The target is a MoaD/ThiS family protein from Coxiellaceae bacterium.

Target sequence: MGLIMEITFRFNLPLNQILKKDSYSLTLQPGSTLQNAIDKFINTLPDHLQTLFCQNDALIPSFLVYMVNQEKIHYPSEHQLKEHDLITVLSPMAGG

Starting nanobody binder, numbered sequentially: EVQLVESGGGLVQAGGSLRLSCVASGIGANLNVMAWYRQPPGNERDWVATITTRKIYYADSVKGRFTVSRDNAKNTLYLQMNSLEPEDTATYYCWDHTRFIWGQGTLVTVSS

Predicted starting complex, target first:
């Protein structure tokens, strides 16, 4: 049996309305980063929703905020995940 | 803060047309990646179309009947709806994909 770890995304308003789910769990190889989890989740989405996480060109980055457990992560490619980590995806402040 | 305001909804006969508008206003308002969603009475909010800088995506149920466009000088997103059917009855919402905000909605009722 190979080693795997399970992590869970949590989506709050308004993002959960767009994704039509409050959470999503997936498995990763140990040593995977937050960016690896984000990329794997993006690949499950239809094309029109993938743009929530990256612009259709690299000049306009996503404004989403990621927290792992209760820690805000500034550099997802440098943050290694642990078994059962909870990734909370926060939208930028909504105007109304 | 940026606000989105939809307009142009109303009552229309099946087979008819309507054009919806969504105006973005407020300090720093601009259009980037935008979308239209709709919420039929008693149902969840459904995706209609998304316009990015490179491409426009449509839900299968509206392809060939609906067209998204925008006027960046006016900060206005449009939805041209042709060949309307009763199942198109819904509150239509503008969505700013960059700021993650909804508009207030405009009601479209299509009667037979």
């Amino acid at each position: 049996m190979g080693l795997i770890m399970e992590i869970t995304f949590r989506f709050n308003l308004p993002l959960n309305q767009i994704l039509k789910k409050d959470s999503y769990s997936l498995t990763l190889q140990p040593g995977s980063t937050l960016q690896n989890a984000i990329d794997k989740f993006i690949n499950t989405l239809p094309d029109h929703l993938q743009t929530l996480f990256c612009q259709n060109d690299a000049l306009i980055p996503s404004f989403l905020v990621y927290m792992v457990n209760q820690e805000k992560i500034h550099y997802p490619s440098e943050h290694q995940l642990k078994e059962h980590d909870l990734i909370t995806v926060l939208s930028p402040m909504a105007g109304g | 803060e940026v606000q989105l305001v939809e307009s142009g909804g109303g009552l229309v006969q099946a087979g008819g047309s309507l054009r919806l508008s969504c105006v973005a206003s407020g300090i720093g308002a601009n259009l980037n990646v935008m979308a239209w969603y709709r919420q039929p009475p008693g149902n969840e909010r459904d995706w209609v179309a998304t316009i990015t800088t490179r491409k426009i995506y449509y839900a299968d149920s509206v392809k060939g009947r609906f067209t998204v466009s925008r006027d960046n000088a006016k900060n206005t997103l449009y939805l041209q709806m042709n060949s309307l059917e009763p199942e198109d009855t819904a509150t239509y919402y503008c969505w700013d994909h960059t700021r993650f905000i909804w508009g207030q909605g405009t009601l479209v009722t299509v009667s037979s």

Nothing here is measured: every structure and every effect on binding is a model's prediction.

## Trial 1

Does T98N/F100D/I101V leave predicted binding better or worse than in the starting design? Far worse. In the binder's CDR3 loop, Thr98 originally rests on target Phe63, and Phe100 on target Leu15, Leu52, Leu64 and Ser91. The variant cannot be placed reliably, plausibly because charged aspartate suits that greasy patch poorly. The starting design remains the current lead.

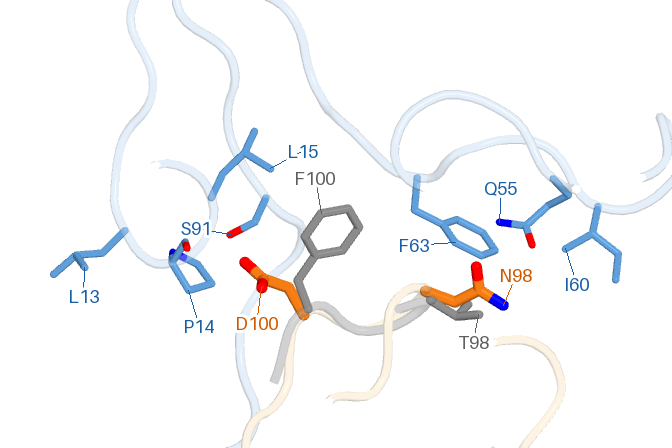
F100D and T98N, overlaid on the earlier pose near target Leu15 and Phe63, with old side chains gray, new ones orange and target residues blue. The close-ups each come from a single predicted structure, whose polar contacts are dashed; a bond that most other predictions lack is treated as absent in the text.

## Trial 2

How does T53R/R54A/K55S stack up against the current lead on predicted binding? Behind it. In the lead's CDR2 loop, Thr53 hydrogen-bonds to target Asn56, Arg54 grazes the same target loop, and Lys55 makes no lasting contact. The variant's pose is uncertain, leaving the cause open.

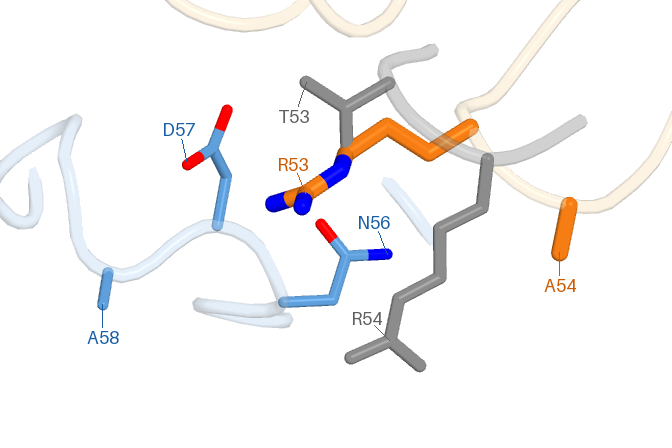
T53R and R54A beside target Asn56, Asp57 and Ala58.

## Trial 3

Is R54L/T98N/R99I predicted to bind worse than the current lead? No, it is about equivalent. Binder Leu54 settles against target Asp57, while binder Asn98 keeps the contact with target Phe63 and Ile99 joins it. These added contacts bring no evident advantage, and the lead stays.

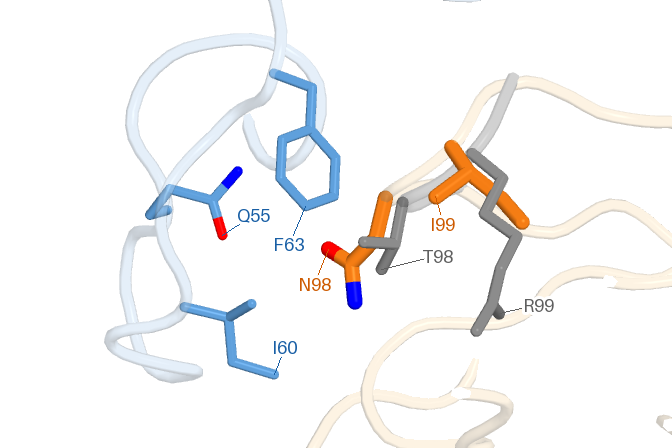
T98N and R99I near target Gln55, Ile60 and Phe63.

## Trial 4

Does T53Q/T98N/F100L make predicted binding better or worse? Neither; it looks about equal, so the lead stays. Binder position 53 trades its hydrogen bond for contact with target Leu59, and Asn98 only brushes target Phe63 and its neighbors. Binder Leu100 gives up target Leu52 and Leu64 but reaches Pro14, perhaps remaining hydrophobic enough to serve here.

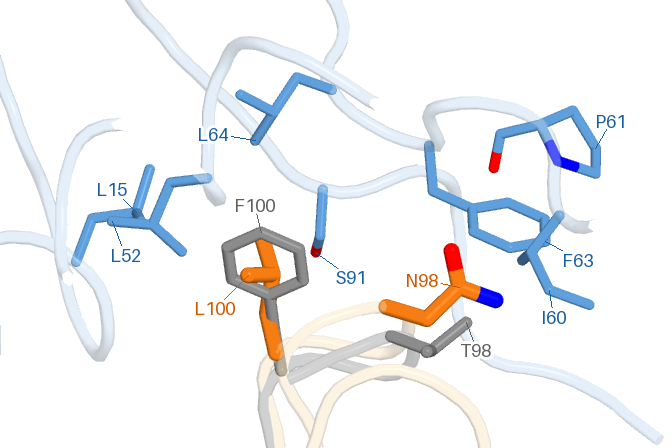
F100L and T98N near target Leu15, Phe63 and Leu64.

## Trial 5

How does V33P/F100W compare with the current lead on predicted binding? It comes out ahead and becomes the lead. Binder Trp100 keeps all of phenylalanine's partners and adds target Val89 and Pro92, suggesting that the larger ring fills the patch more fully. Binder Thr52 also gains a hydrogen bond to target Asp57. Pro33, in CDR1, makes no lasting contact, though it may share the credit.

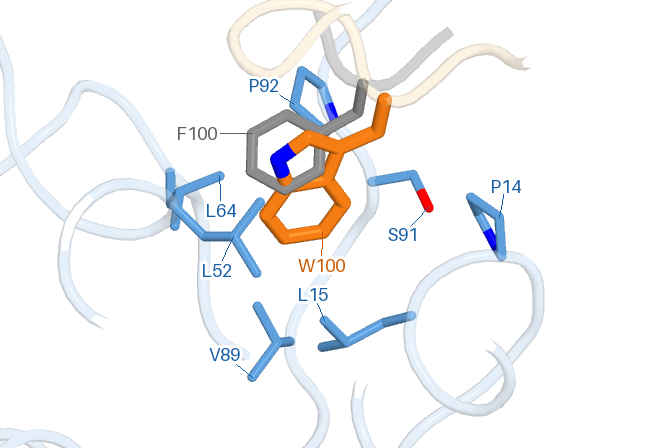
F100W among target Leu15, Leu52, Leu64, Val89 and Pro92.

## Trial 6

Is P33V/W100M expected to bind worse than the current lead? Yes, it is worse. Neither residue at binder position 33 holds on to the target. Binder Met100 picks up target Pro14 but loses Leu52, Val89 and Pro92, so a slim, flexible chain seems a poor substitute for the broad ring.

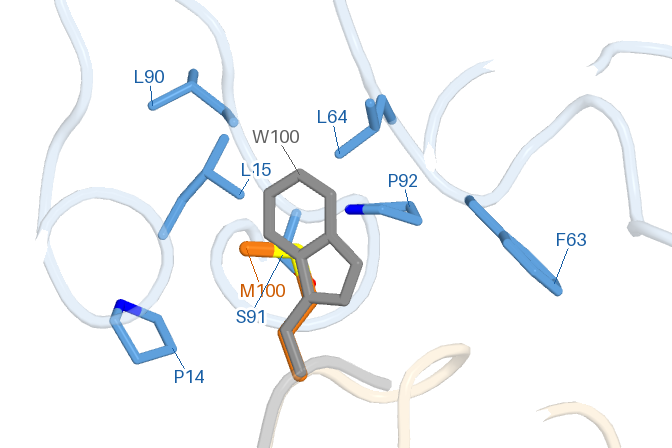
W100M near target Pro14, Leu15, Leu64 and Pro92.

## Trial 7

Does T53S/W100L leave modelled binding better or worse? Worse. Binder Leu100 retains only target Leu15, Leu64 and Ser91, and both binder Ser53 and Thr52 lose their hydrogen bonds to target Asp57. A new salt bridge from binder Glu44 to target Lys20 apparently cannot compensate.

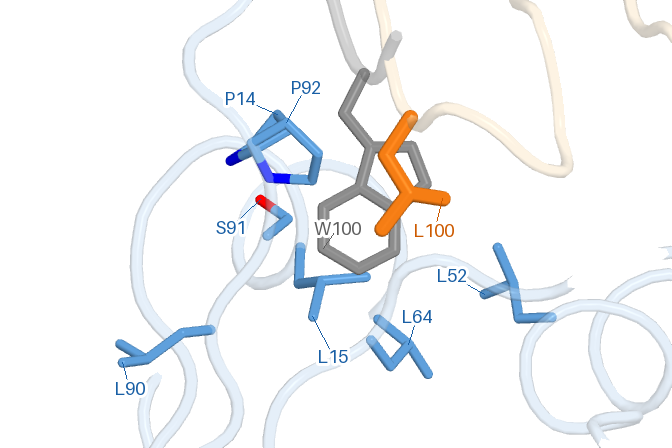
W100L near target Leu15, Leu52 and Leu64.

## Trial 8

Where does T53I/W95K stand against the current lead on predicted binding? Far behind, with no dependable pose. In the lead, Thr53 makes a backbone hydrogen bond with target Asp57, and Trp95 lies against target Pro14, Ile18 and Leu52. Putting charged lysine on that nonpolar surface is the likelier problem, though it is not tested alone.

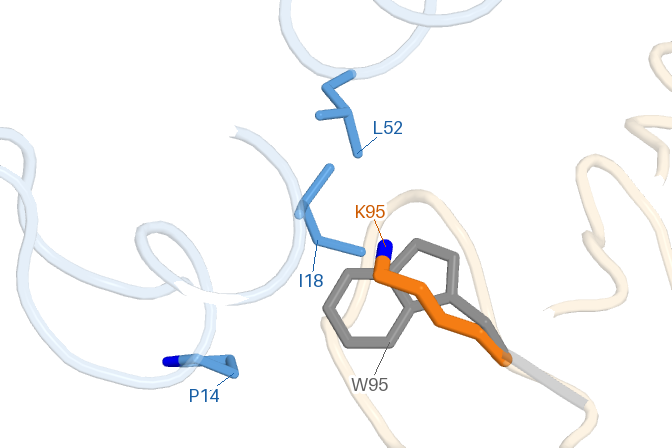
W95K, overlaid on the earlier pose near target Pro14, Ile18 and Leu52.

## Trial 9

Is T53Q/H97N/T98M predicted to bind worse than the current lead? No, it is far better, and all three mutations carry forward. Like histidine, binder Asn97 hydrogen-bonds to target Thr51 and touches Leu52, but its compact amide also bonds to the Thr51 backbone. Binder Met98 gains a backbone hydrogen bond with target Ser91 and contact with Met93, while Gln53 only skims the target. The extra hydrogen bonds may explain the gain, but no mutation is isolated.

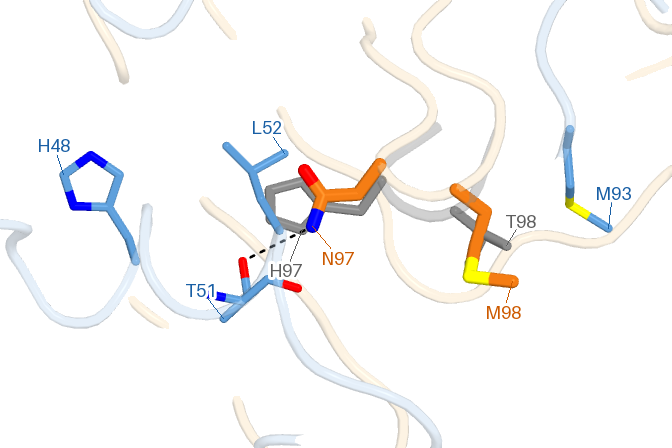
H97N and T98M near target Thr51, Leu52 and Met93.

## Trial 10

Does Y57R/R99K make predicted binding better or worse? Neither; it looks about equal, and the lead stays. Binder Tyr57 spans target Asp47, His48 and Thr51, whereas Arg57 meets only Asp47 but forms a salt bridge with it. Charge pairing may offset the lost packing. Binder Lys99 touches target Met93, as arginine does.

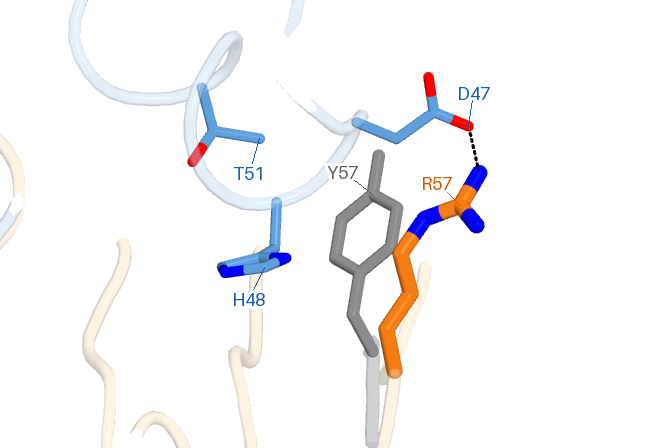
Y57R beside target Asp47, His48 and Thr51.

## Trial 11

How does Y57E/W95Y stack up against the current lead on predicted binding? Far behind, and it cannot be positioned with confidence. Binder Glu57 would bring negative charge close to target Asp47, and binder Tyr95 offers target Pro14 and Ile18 a smaller, more polar ring than tryptophan. Either could be responsible.

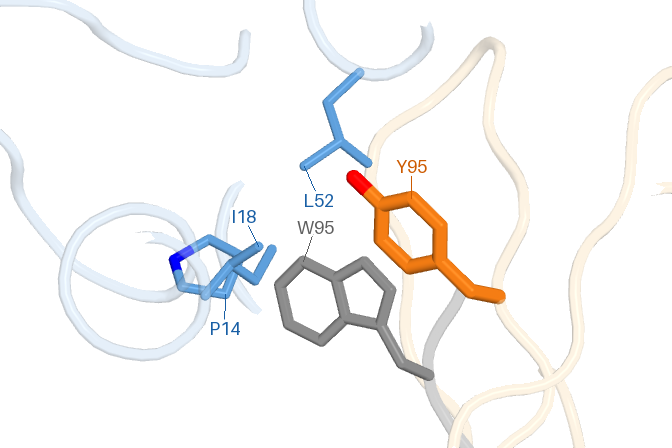
W95Y near target Pro14, Ile18 and Leu52.

## Trial 12

Is Q53S/W100M expected to bind worse than the current lead? Yes, far worse. Binder Met100 loses the target's strand residues Val89 and Leu90, again suggesting that this site needs tryptophan's reach. Binder Ser53 also drifts out of contact, and neighboring Arg54 loses a backbone hydrogen bond with target Asp57.

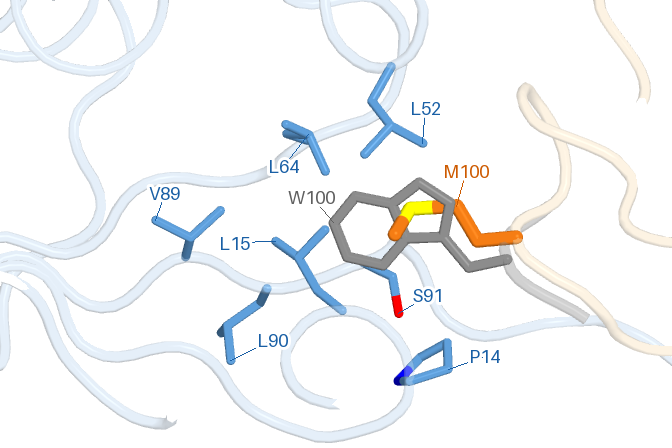
W100M near target Leu15, Leu64, Val89 and Leu90.

## Trial 13

Does T50Y/Y57N leave predicted binding better or worse? Worse. Binder Tyr50 presses against target His48 and Thr51, which threonine only grazes, but short Asn57 lets go of both, and of Asp47. A ring at binder position 50 apparently does not replace the one at 57.

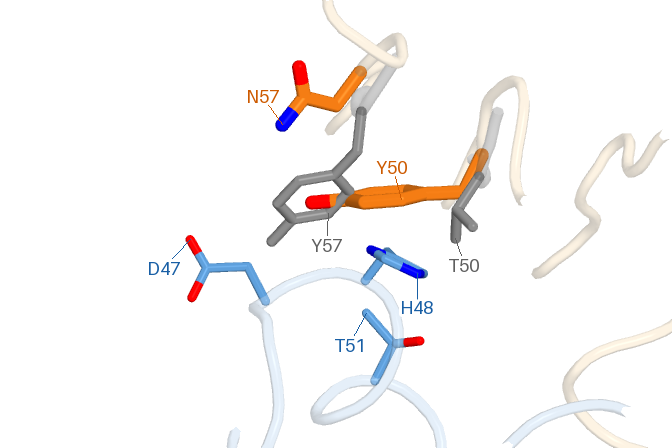
T50Y and Y57N beside target Asp47, His48 and Thr51.

## Trial 14

How does P33T/I56L compare with the current lead on predicted binding? It moves ahead and becomes the lead. Binder Thr33 only brushes target Thr51, and position 56 makes no lasting contact before or after. Binder Met98 even loses its hold on target Ser91 and Met93. The contacts do not explain this gain.

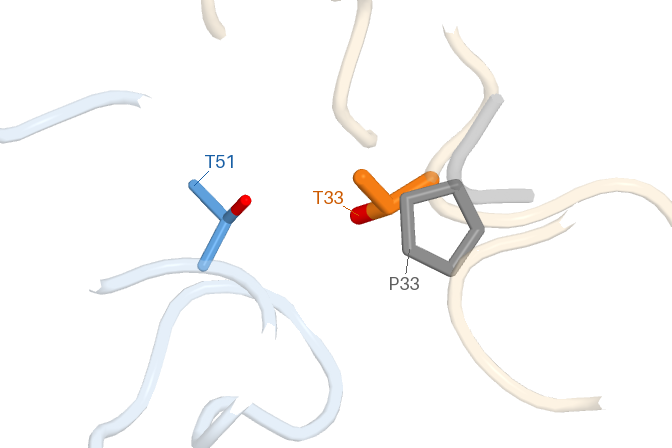
P33T beside target Thr51.

## Trial 15

Is Y57L/N97S predicted to bind worse than the current lead? Yes, it is worse. Binder Leu57 keeps target Asp47 and His48 but loses Thr51. Binder Ser97, perhaps too short, gives up asparagine's hydrogen bonds to that same threonine and only skims target Leu52.

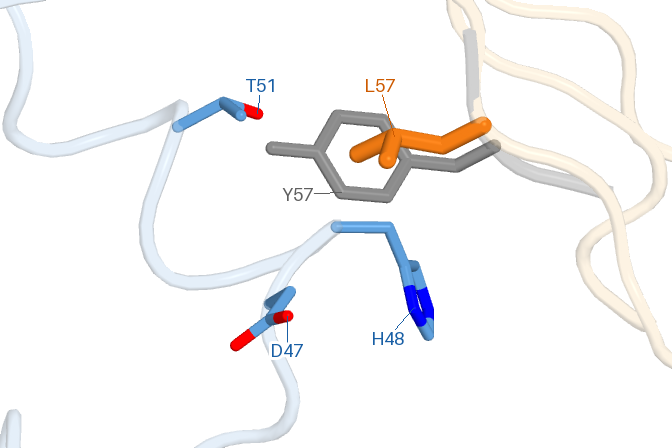
Y57L beside target Asp47, His48 and Thr51.

## Trial 16

Does Y57I/N97Y make modelled binding better or worse? Far worse. Binder Ile57 only grazes target Asp47, losing tyrosine's broad contact. Binder Tyr97 lies against target Thr51 and Leu52 and bonds to the His48 backbone, but the hydrogen bonds to Thr51 vanish. Added bulk seems unable to cover these losses.

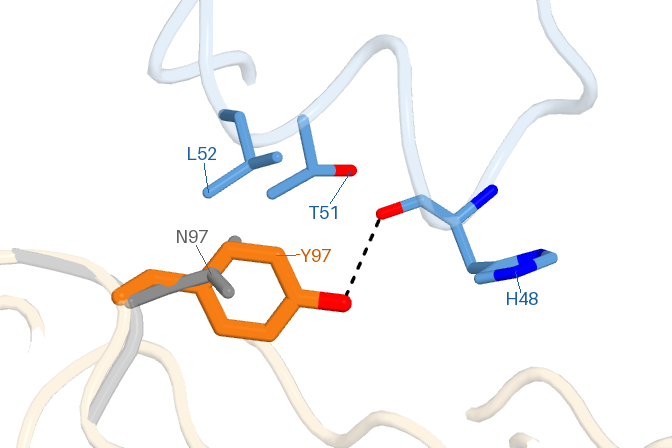
N97Y beside target His48, Thr51 and Leu52.

## What the predictions favor

The best design comes from trial 14. It carries V33T/T53Q/I56L/H97N/T98M/F100W, has a confidently modelled interface and is predicted to bind far better than the start.

Final sequence: EVQLVESGGGLVQAGGSLRLSCVASGIGANLNTMAWYRQPPGNERDWVATITQRKLYYADSVKGRFTVSRDNAKNTLYLQMNSLEPEDTATYYCWDNMRWIWGQGTLVTVSS

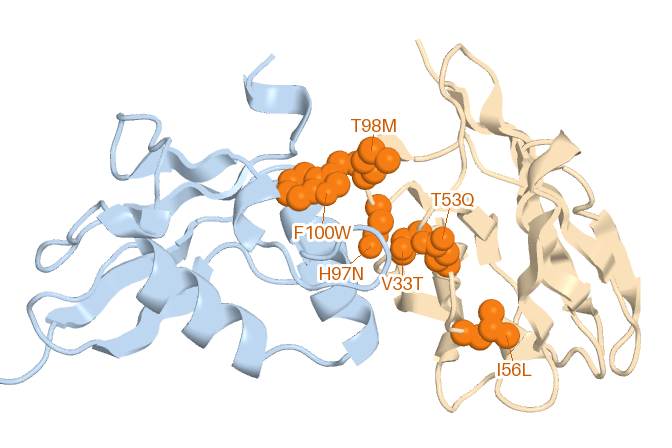
The final complex, with the target pale blue, the binder pale orange and side chains that differ from the start as orange spheres.

Because mutations come in groups, preferences at single positions are inferences. The predictions favor large aromatics on the target's nonpolar surfaces: binder Trp100 across target Pro14, Leu15, Leu64, Val89, Leu90 and Ser91, and binder Trp95 on target Pro14 and Ile18. Along the target's helical stretch from Asp47 to Leu52, they favor a small amide at binder position 97 to hydrogen-bond with target Thr51, and tyrosine at binder position 57, where arginine appears tolerated.

Binder residues 52 to 54 hydrogen-bond to target Asp57, largely through backbone. In the untested framework, binder Tyr37 and Trp102 meet target Ile18, Trp47 meets target His48, and Asp46 pairs with target Lys20.

The predictions argue against charge at binder positions 95 and 100, shrinking either tryptophan, short or acidic side chains at 57, and giving up the hydrogen bonds to target Thr51.